Researcher: The target is a Barstar family protein from Deinococcus, possibly just one domain of it.

The target sequence is: MMDFPHTDELPSGLQPAPAEPRLWAAGARLMFRELELQHVQDKDDLMQALGRDLTLPPHFGHNWDALYDVLSDPATARPEAIHLCHLEAFRTAHPKLAADLLDVLLDAQSERARSGVGLWLLT

The starting design, a 67-residue minibinder, is: SPAEREAEAEALRDAKALEEKVRRSGNLEGLYAEMASVIERLLAMPPGSPKVEEAKEIMFDIFERYN

Folding the sequences together gives this model.
């Protein structure tokens, strides 16, 4: 029996990335994105990386409320995995910015779980 | 090992067979479980084998084109 997530196993919290996260996501029928945090130095860098790497709308407001709204929008949400690349190094280098980011991501994940459209956050 | 090489060859044959089924039907309806099964087998294999990498590319192409 395959160990892929089902719609009734909606995720909560961060989880370790599998060895091949893109292939795993395809098998689980999830949209897959990688957020690269390696070169993010400040909030402006982070908002640009979010817009680029998560393919956010072109007029995405570069603030935490806008990020939450886009990630939790029921009109556009679909089952999705986001691999947070180099998260631990980012947490070490920019602890407050990382905490703010994760708060928004976890809040959006919780809201999507309530609406039935999972968001897997892979580290 | 000969057993590992045979498993890799089998996974590639199954990926190609699935690709042909999807091409004939024009969609993944009724084939998602087969796709997931092939992917599960590939995930259990060491990366880097040419057959394994070719089979993975077939799975990505099917998913992106027909999902």
């Amino acid at each position: 029996m395959m160990d892929f997530p089902h719609t009734d196993e909606l995720p909560s919290g961060l989880q370790p990335a599998p060895a091949e996260p893109r292939l795993w996501a395809a098998g689980a029928r999830l949209m897959f994105r990688e957020l690269e945090l390696q070169h993010v130095q400040d909030k402006d860098d982070l908002m640009q990386a979010l817009g680029r790497d998560l393919t956010l709308p072109p007029h995405f407001g570069h603030n935490w409320d806008a990020l939450y709204d886009v990630l939790s929008d029921p009109a556009t949400a679909r089952p999705e995995a986001i691999h947070l690349c180099h998260l631990e190094a980012f947490r070490t280098a920019h602890p407050k910015l990382a905490a703010d980011l994760l708060d928004v991501l976890l809040d959006a994940q919780s809201e999507r779980a309530r609406s039935g459209v999972g968001l897997w956050l892979l580290t | 090992s000969p057993a590992e090489r045979e498993a890799e060859a089998e996974a590639l044959r199954d990926a190609k067979a699935l690709e042909e089924k999807v091409r004939r039907s024009g969609n993944l309806e009724g084939l998602y479980a087969e796709m997931a099964s092939v992917i599960e087998r590939l995930l259990a294999m060491p990366p880097g084998s040419p057959k394994v990498e070719e089979a993975k590319e077939i799975m990505f192409d099917i998913f992106e084109r027909y999902n």

Where is the site?

Modeller: It centres on the target's helical residues R22, L23, W24, A26, G27 and A28, with M1, M2, F4, E20, R29 and L30 in loops and M31 in a strand. The binder faces it with its second and third helices. Every structure and outcome here is a computed prediction, and no binding has been measured.

Researcher: The starting design is our running best. In its third helix, F63 rests against target A26 and R29. Would F63L change predicted binding?

Modeller: Yes, it becomes much weaker. Leucine keeps A26 but misses R29, and the binder also loses A36's contact with target F4 and E64's salt bridge to target R22. The ring's reach probably helps seat the whole binder.

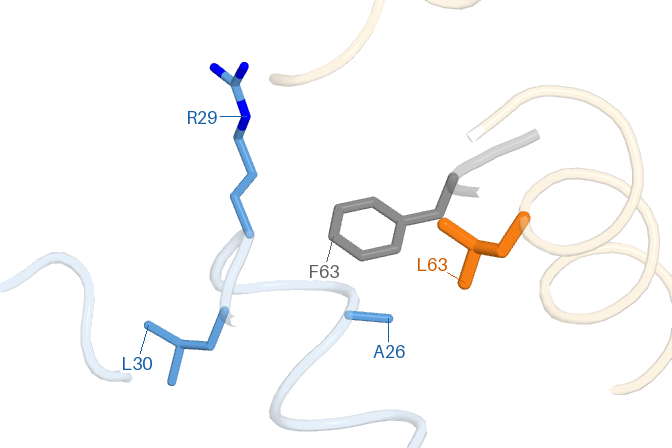
F63L near target A26, R29 and L30, with the old side chain gray, the new one orange and target residues blue. Only one of the repeated predictions is pictured each time, with dashes for its possible hydrogen bonds; the text counts only contacts that most of the models share.

Researcher: In the same helix, K56 forms a salt bridge with target E20 and touches L23, while F60 lies against target R22 and L23. With K56V+F60Y, would predicted binding get stronger?

Modeller: No, it would weaken greatly. Valine touches E20 and L23 but cannot pair charges. Tyrosine keeps the old contacts and hydrogen-bonds to E20 and L23's backbone. Binder M59 gains L23, but I39 loses target A26 and G27, and F63 loses R29. The new bonds seem not to repay the losses, though neither mutation can be singled out.

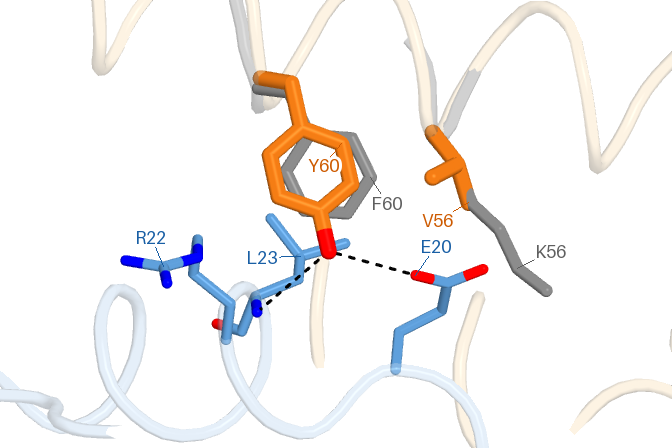
K56V+F60Y near target E20, R22 and L23, with the old binder laid onto the new pose.

Researcher: A36, in the second helix, touches target F4. Good or bad for predicted binding: A36M?

Modeller: Very bad. The model finds no reliable way to place the binder. A long, purely nonpolar side chain may not suit this spot, but there are no contacts to check that against.

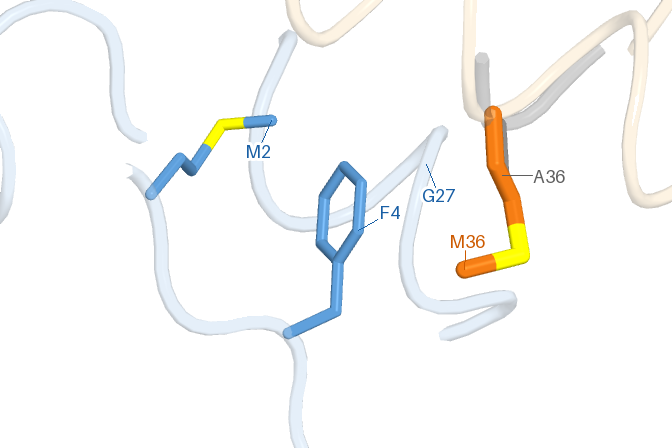
A36M near target M2, F4 and G27.

Researcher: Binder M35, in the second helix, only grazes target A26, and E64, in the third, pairs with target R22. Does M35V+E64D cost us any predicted binding?

Modeller: Yes, binding is lost. Valine makes no consistent target contact, while aspartate keeps the salt bridge. The shorter acid could strain that pairing, or valine could suit the helix less well; this trial cannot separate them.

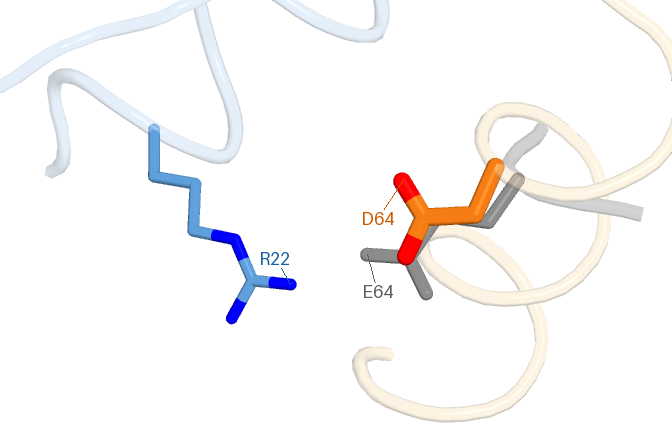
E64D near target R22.

Researcher: Back to binder K56, which pairs with target E20 and touches L23. Is the K56Q variant predicted to bind worse than the running best?

Modeller: Yes, far worse, and its placement becomes uncertain. Glutamine is fairly long and polar but uncharged, which suggests that the positive charge facing E20 matters.

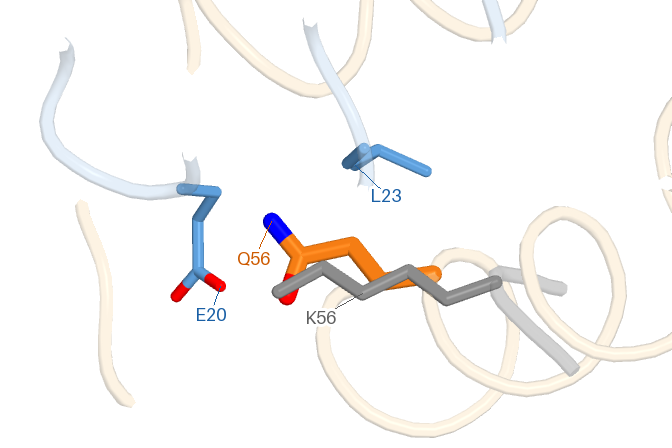
K56Q near target E20 and L23.

Researcher: Would A36I, replacing the binder alanine that touches target F4, leave modelled binding any different?

Modeller: Yes, much weaker, with no dependable docking. Isoleucine branches close to the backbone and may be awkward in this helix, although that is only a guess.

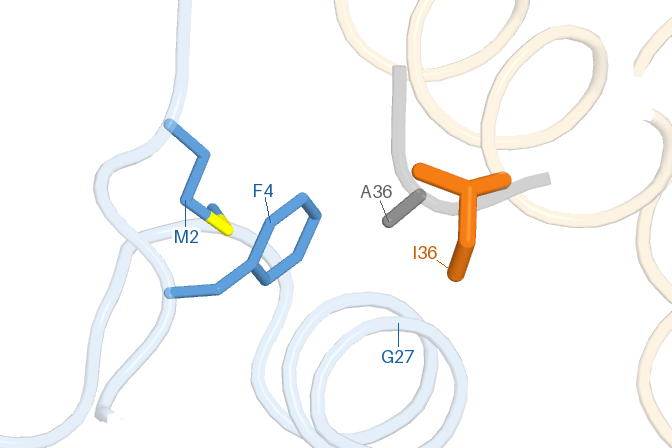
A36I near target M2, F4 and G27.

Researcher: In the second helix, E40 touches target M1 and M2, and L43 nestles among target F4, E20, L23 and W24. If the binder carried E40K+L43R, would its predicted binding get stronger?

Modeller: No, it would weaken sharply, and no clear arrangement emerges. Arginine brings a charge into a largely hydrophobic patch, a plausible cause, but the charge reversal at position 40 could contribute too.

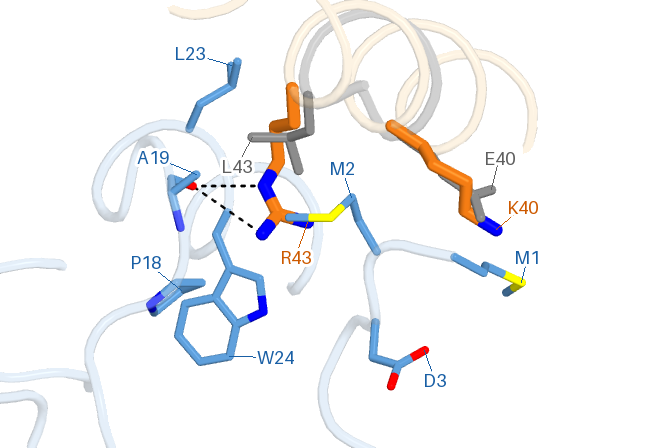
E40K+L43R near target M1, M2, L23 and W24.

Researcher: Y32, also in the second helix, leans on target R29, and A36 on target F4. Good or bad for predicted binding: Y32V+A36I?

Modeller: Bad. Valine still touches R29 and isoleucine touches F4, so the contacts don't explain the decline. It is milder than with A36I alone, showing that isoleucine can fit here in some settings.

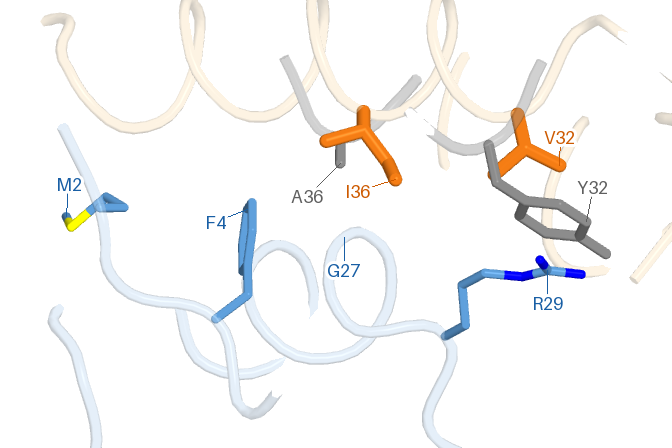
Y32V+A36I near target M2, F4, G27 and R29.

Researcher: Binder E40 lies against target M1 and M2, and K56 against E20 and L23. Does E40Y+K56Q cost us anything in predicted binding?

Modeller: Yes, a great deal, and the binder has no trustworthy position. K56Q does that by itself, so we learn little about tyrosine at position 40.

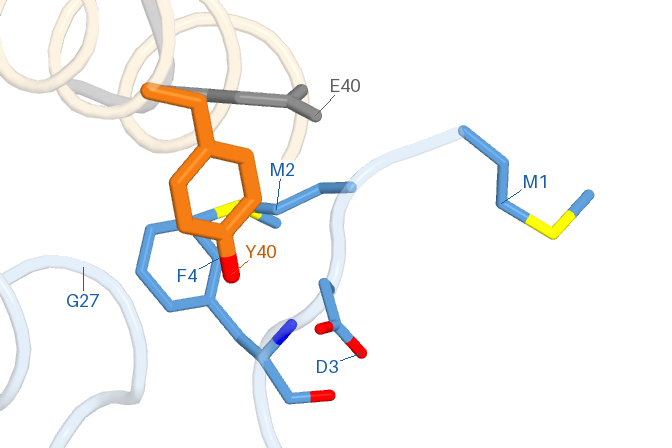
E40Y near target M1, M2 and F4, with the variant laid onto the earlier design's pose.

Researcher: S37, in the second helix, has no regular contact with the target. Is the S37I variant expected to bind worse than the running best?

Modeller: No, they're comparable. Isoleucine doesn't engage the target either, so the position probably lies outside the working interface. The starting design remains the running best.

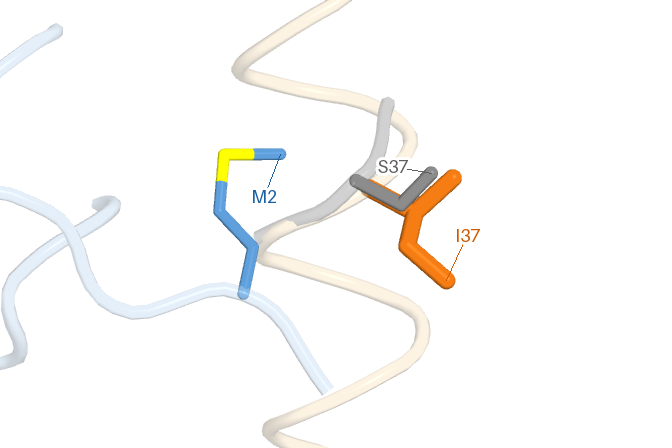
S37I near target M2.

Researcher: Binder Y32 rests on target R29. Would Y32D make any difference to predicted binding?

Modeller: Yes, it binds more weakly in the model. Aspartate forms a salt bridge with R29, and binder N67 gains a hydrogen bond to the same arginine. An exposed charge pair apparently cannot replace the broad surface of a ring.

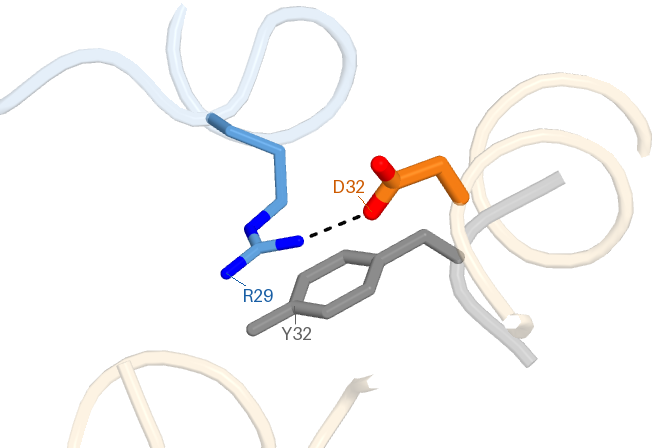
Y32D near target R29.

Researcher: With E40S, replacing the binder glutamate that touches target M1 and M2, would predicted binding get stronger?

Modeller: Yes, it would. Serine hydrogen-bonds to the backbone of target M2 and sits against F4. A small, uncharged side chain probably lets the helix settle closer to the target's N-terminus. E40S joins the running best.

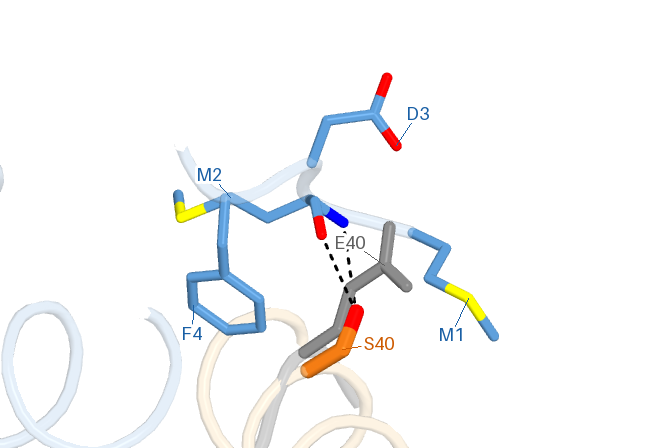
E40S near target M1, M2, D3 and F4.

Researcher: In that design, binder F63 touches target A26, R29 and L30. Good or bad for predicted binding: F63I?

Modeller: Bad. Isoleucine reaches only A26. As with leucine, being hydrophobic seems insufficient without the ring's span.

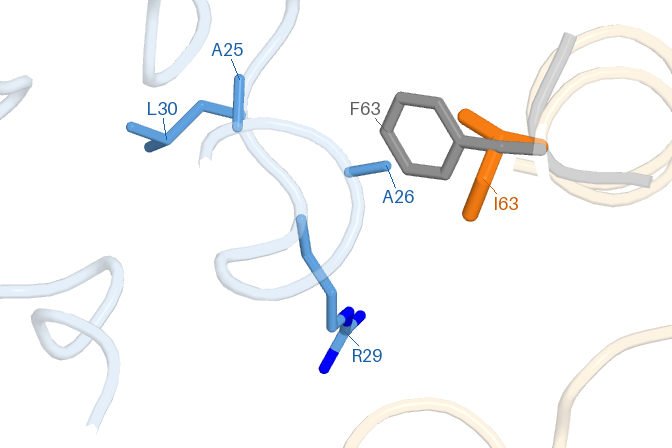
F63I near target A25, A26, R29 and L30.

Researcher: Binder A36 still touches target F4. Does A36Q cost us any predicted binding?

Modeller: No, it gains binding. Glutamine keeps F4, touches target G27 and hydrogen-bonds to its backbone. Binder Y32 adds hydrogen bonds to the backbones of target A26 and R29, and N67 bonds to R29, although S40 loses its bond to M2. Glycine leaves its backbone accessible, and an amide can use that where methionine and isoleucine cannot. That is a likely reason, though those two were tried without E40S. A36Q is carried forward alongside E40S.

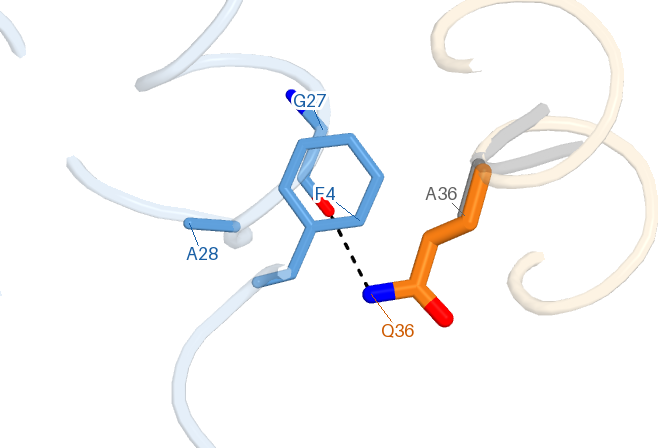
A36Q near target F4, G27 and A28.

Researcher: Binder F60 lies against target R22 and L23. Is the F60L variant predicted to bind worse than the running best?

Modeller: No, they're about equal. Leucine keeps both contacts, so a ring seems unnecessary here. Elsewhere, Y32 loses its backbone bonds, Q36 loses its packing against G27, and binder E53 comes near the like-charged target E20, all with little net effect. The running best is unchanged.

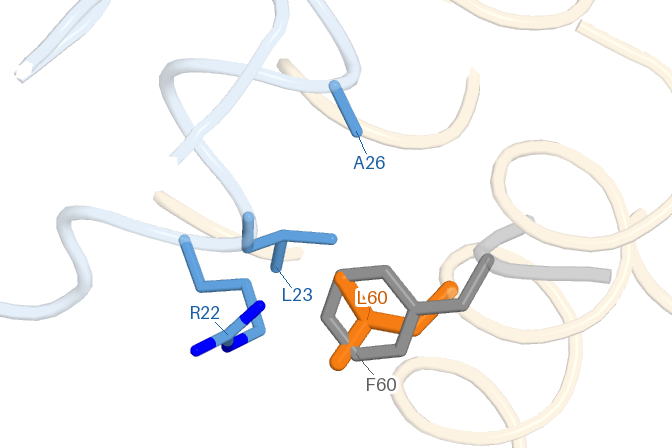
F60L near target R22, L23 and A26.

Researcher: Binder L43 now touches target M1, F4, E20 and L23, and F63 touches A26, R29 and L30. Would L43D+F63Y alter predicted binding?

Modeller: Yes, it becomes far weaker, with no convincing bound arrangement. Aspartate puts a negative charge among hydrophobic residues and near E20, which looks costly. Tyrosine's added hydroxyl may share the blame.

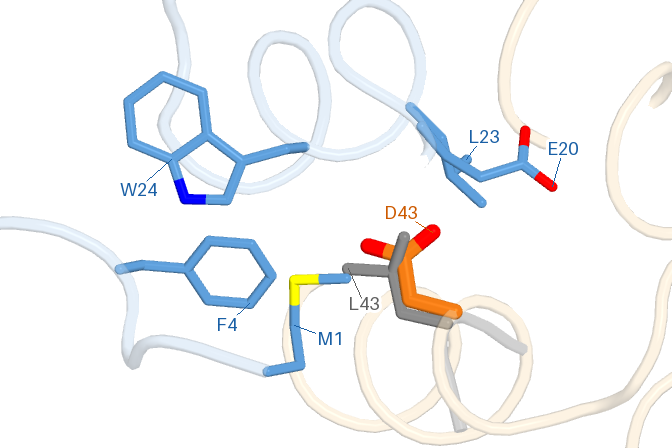
L43D near target M1, F4, E20, L23 and W24, with the variant laid onto the earlier design's pose.

Researcher: Binder E64 forms a salt bridge with target R22. If the binder carried E64Q, would predicted binding get stronger?

Modeller: No, it would weaken greatly. Glutamine has no lasting target contact, the hydrogen bonds from Y32 and N67 disappear, and E53 approaches target E20. The two side chains are similar in size, so the lost charge is the likely cause.

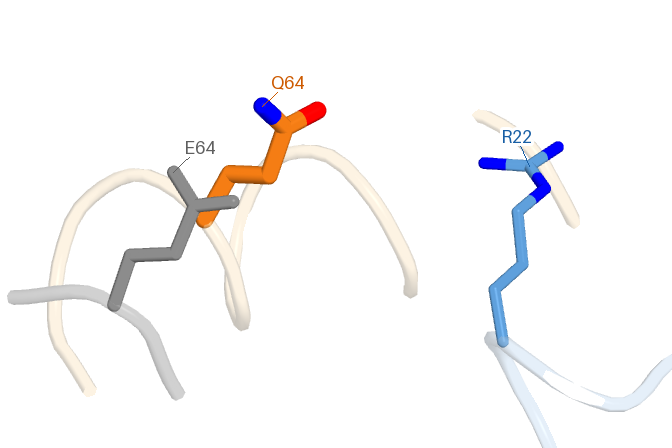
E64Q near target R22.

Researcher: Binder Y32 leans on target R29 and hydrogen-bonds to the backbones of A26 and R29, while F60 touches target R22 and L23. Good or bad for predicted binding: Y32F+F60L?

Modeller: Good, and both are kept. Phenylalanine gives up the hydrogen bonds but lies against G27 and R29, and leucine keeps R22 and L23. Binder E29, in a loop, gains a salt bridge to target R29. As with F60L alone, Q36 loses its packing against G27 and E53 nears E20. Since F60L alone changes little, Y32F probably supplies the gain, at least in this pairing, perhaps because the ring settles better without a hydroxyl to accommodate.

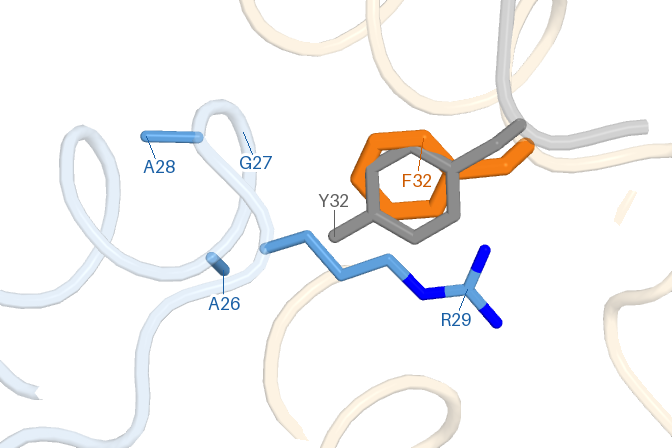
Y32F near target A26, G27, A28 and R29.

Researcher: Which design is best overall?

Modeller: The one carrying Y32F+A36Q+E40S+F60L. It is predicted to bind far better than the start, with a confidently modelled interface.

Its sequence is: SPAEREAEAEALRDAKALEEKVRRSGNLEGLFAEMQSVISRLLAMPPGSPKVEEAKEIMLDIFERYN

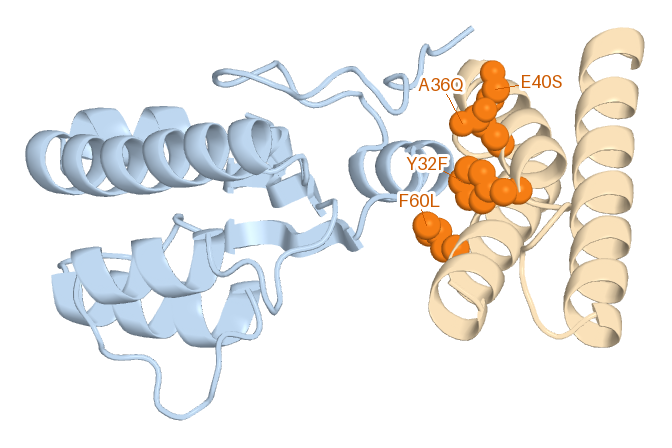
The whole final complex, with the target pale blue, the binder pale orange and side chains that differ from the start as orange spheres.

Researcher: So what does this target want from a binder?

Modeller: The predictions favor a hydrophobic centre, with binder I39 and L43 covering target F4 and L23 and their neighbours. They favor phenylalanine at binder positions 32 and 63, both against target R29, while leucine suffices at 60. Near target F4, they favor a small serine at 40 and a glutamine at 36 that can bond to G27's backbone.

Around that centre, they favor binder K56 opposite target E20, with binder E29 and N67 meeting target R29. Glutamate is also worth keeping at 64, since neutralizing it is costly in the model, although its bridge to R22 is not among the final contacts.

They argue against removing the charge at 56, replacing the rings at 32 or 63 with smaller side chains, and putting methionine or isoleucine at 36. Charges at 43 also look risky, though they appear only alongside other mutations.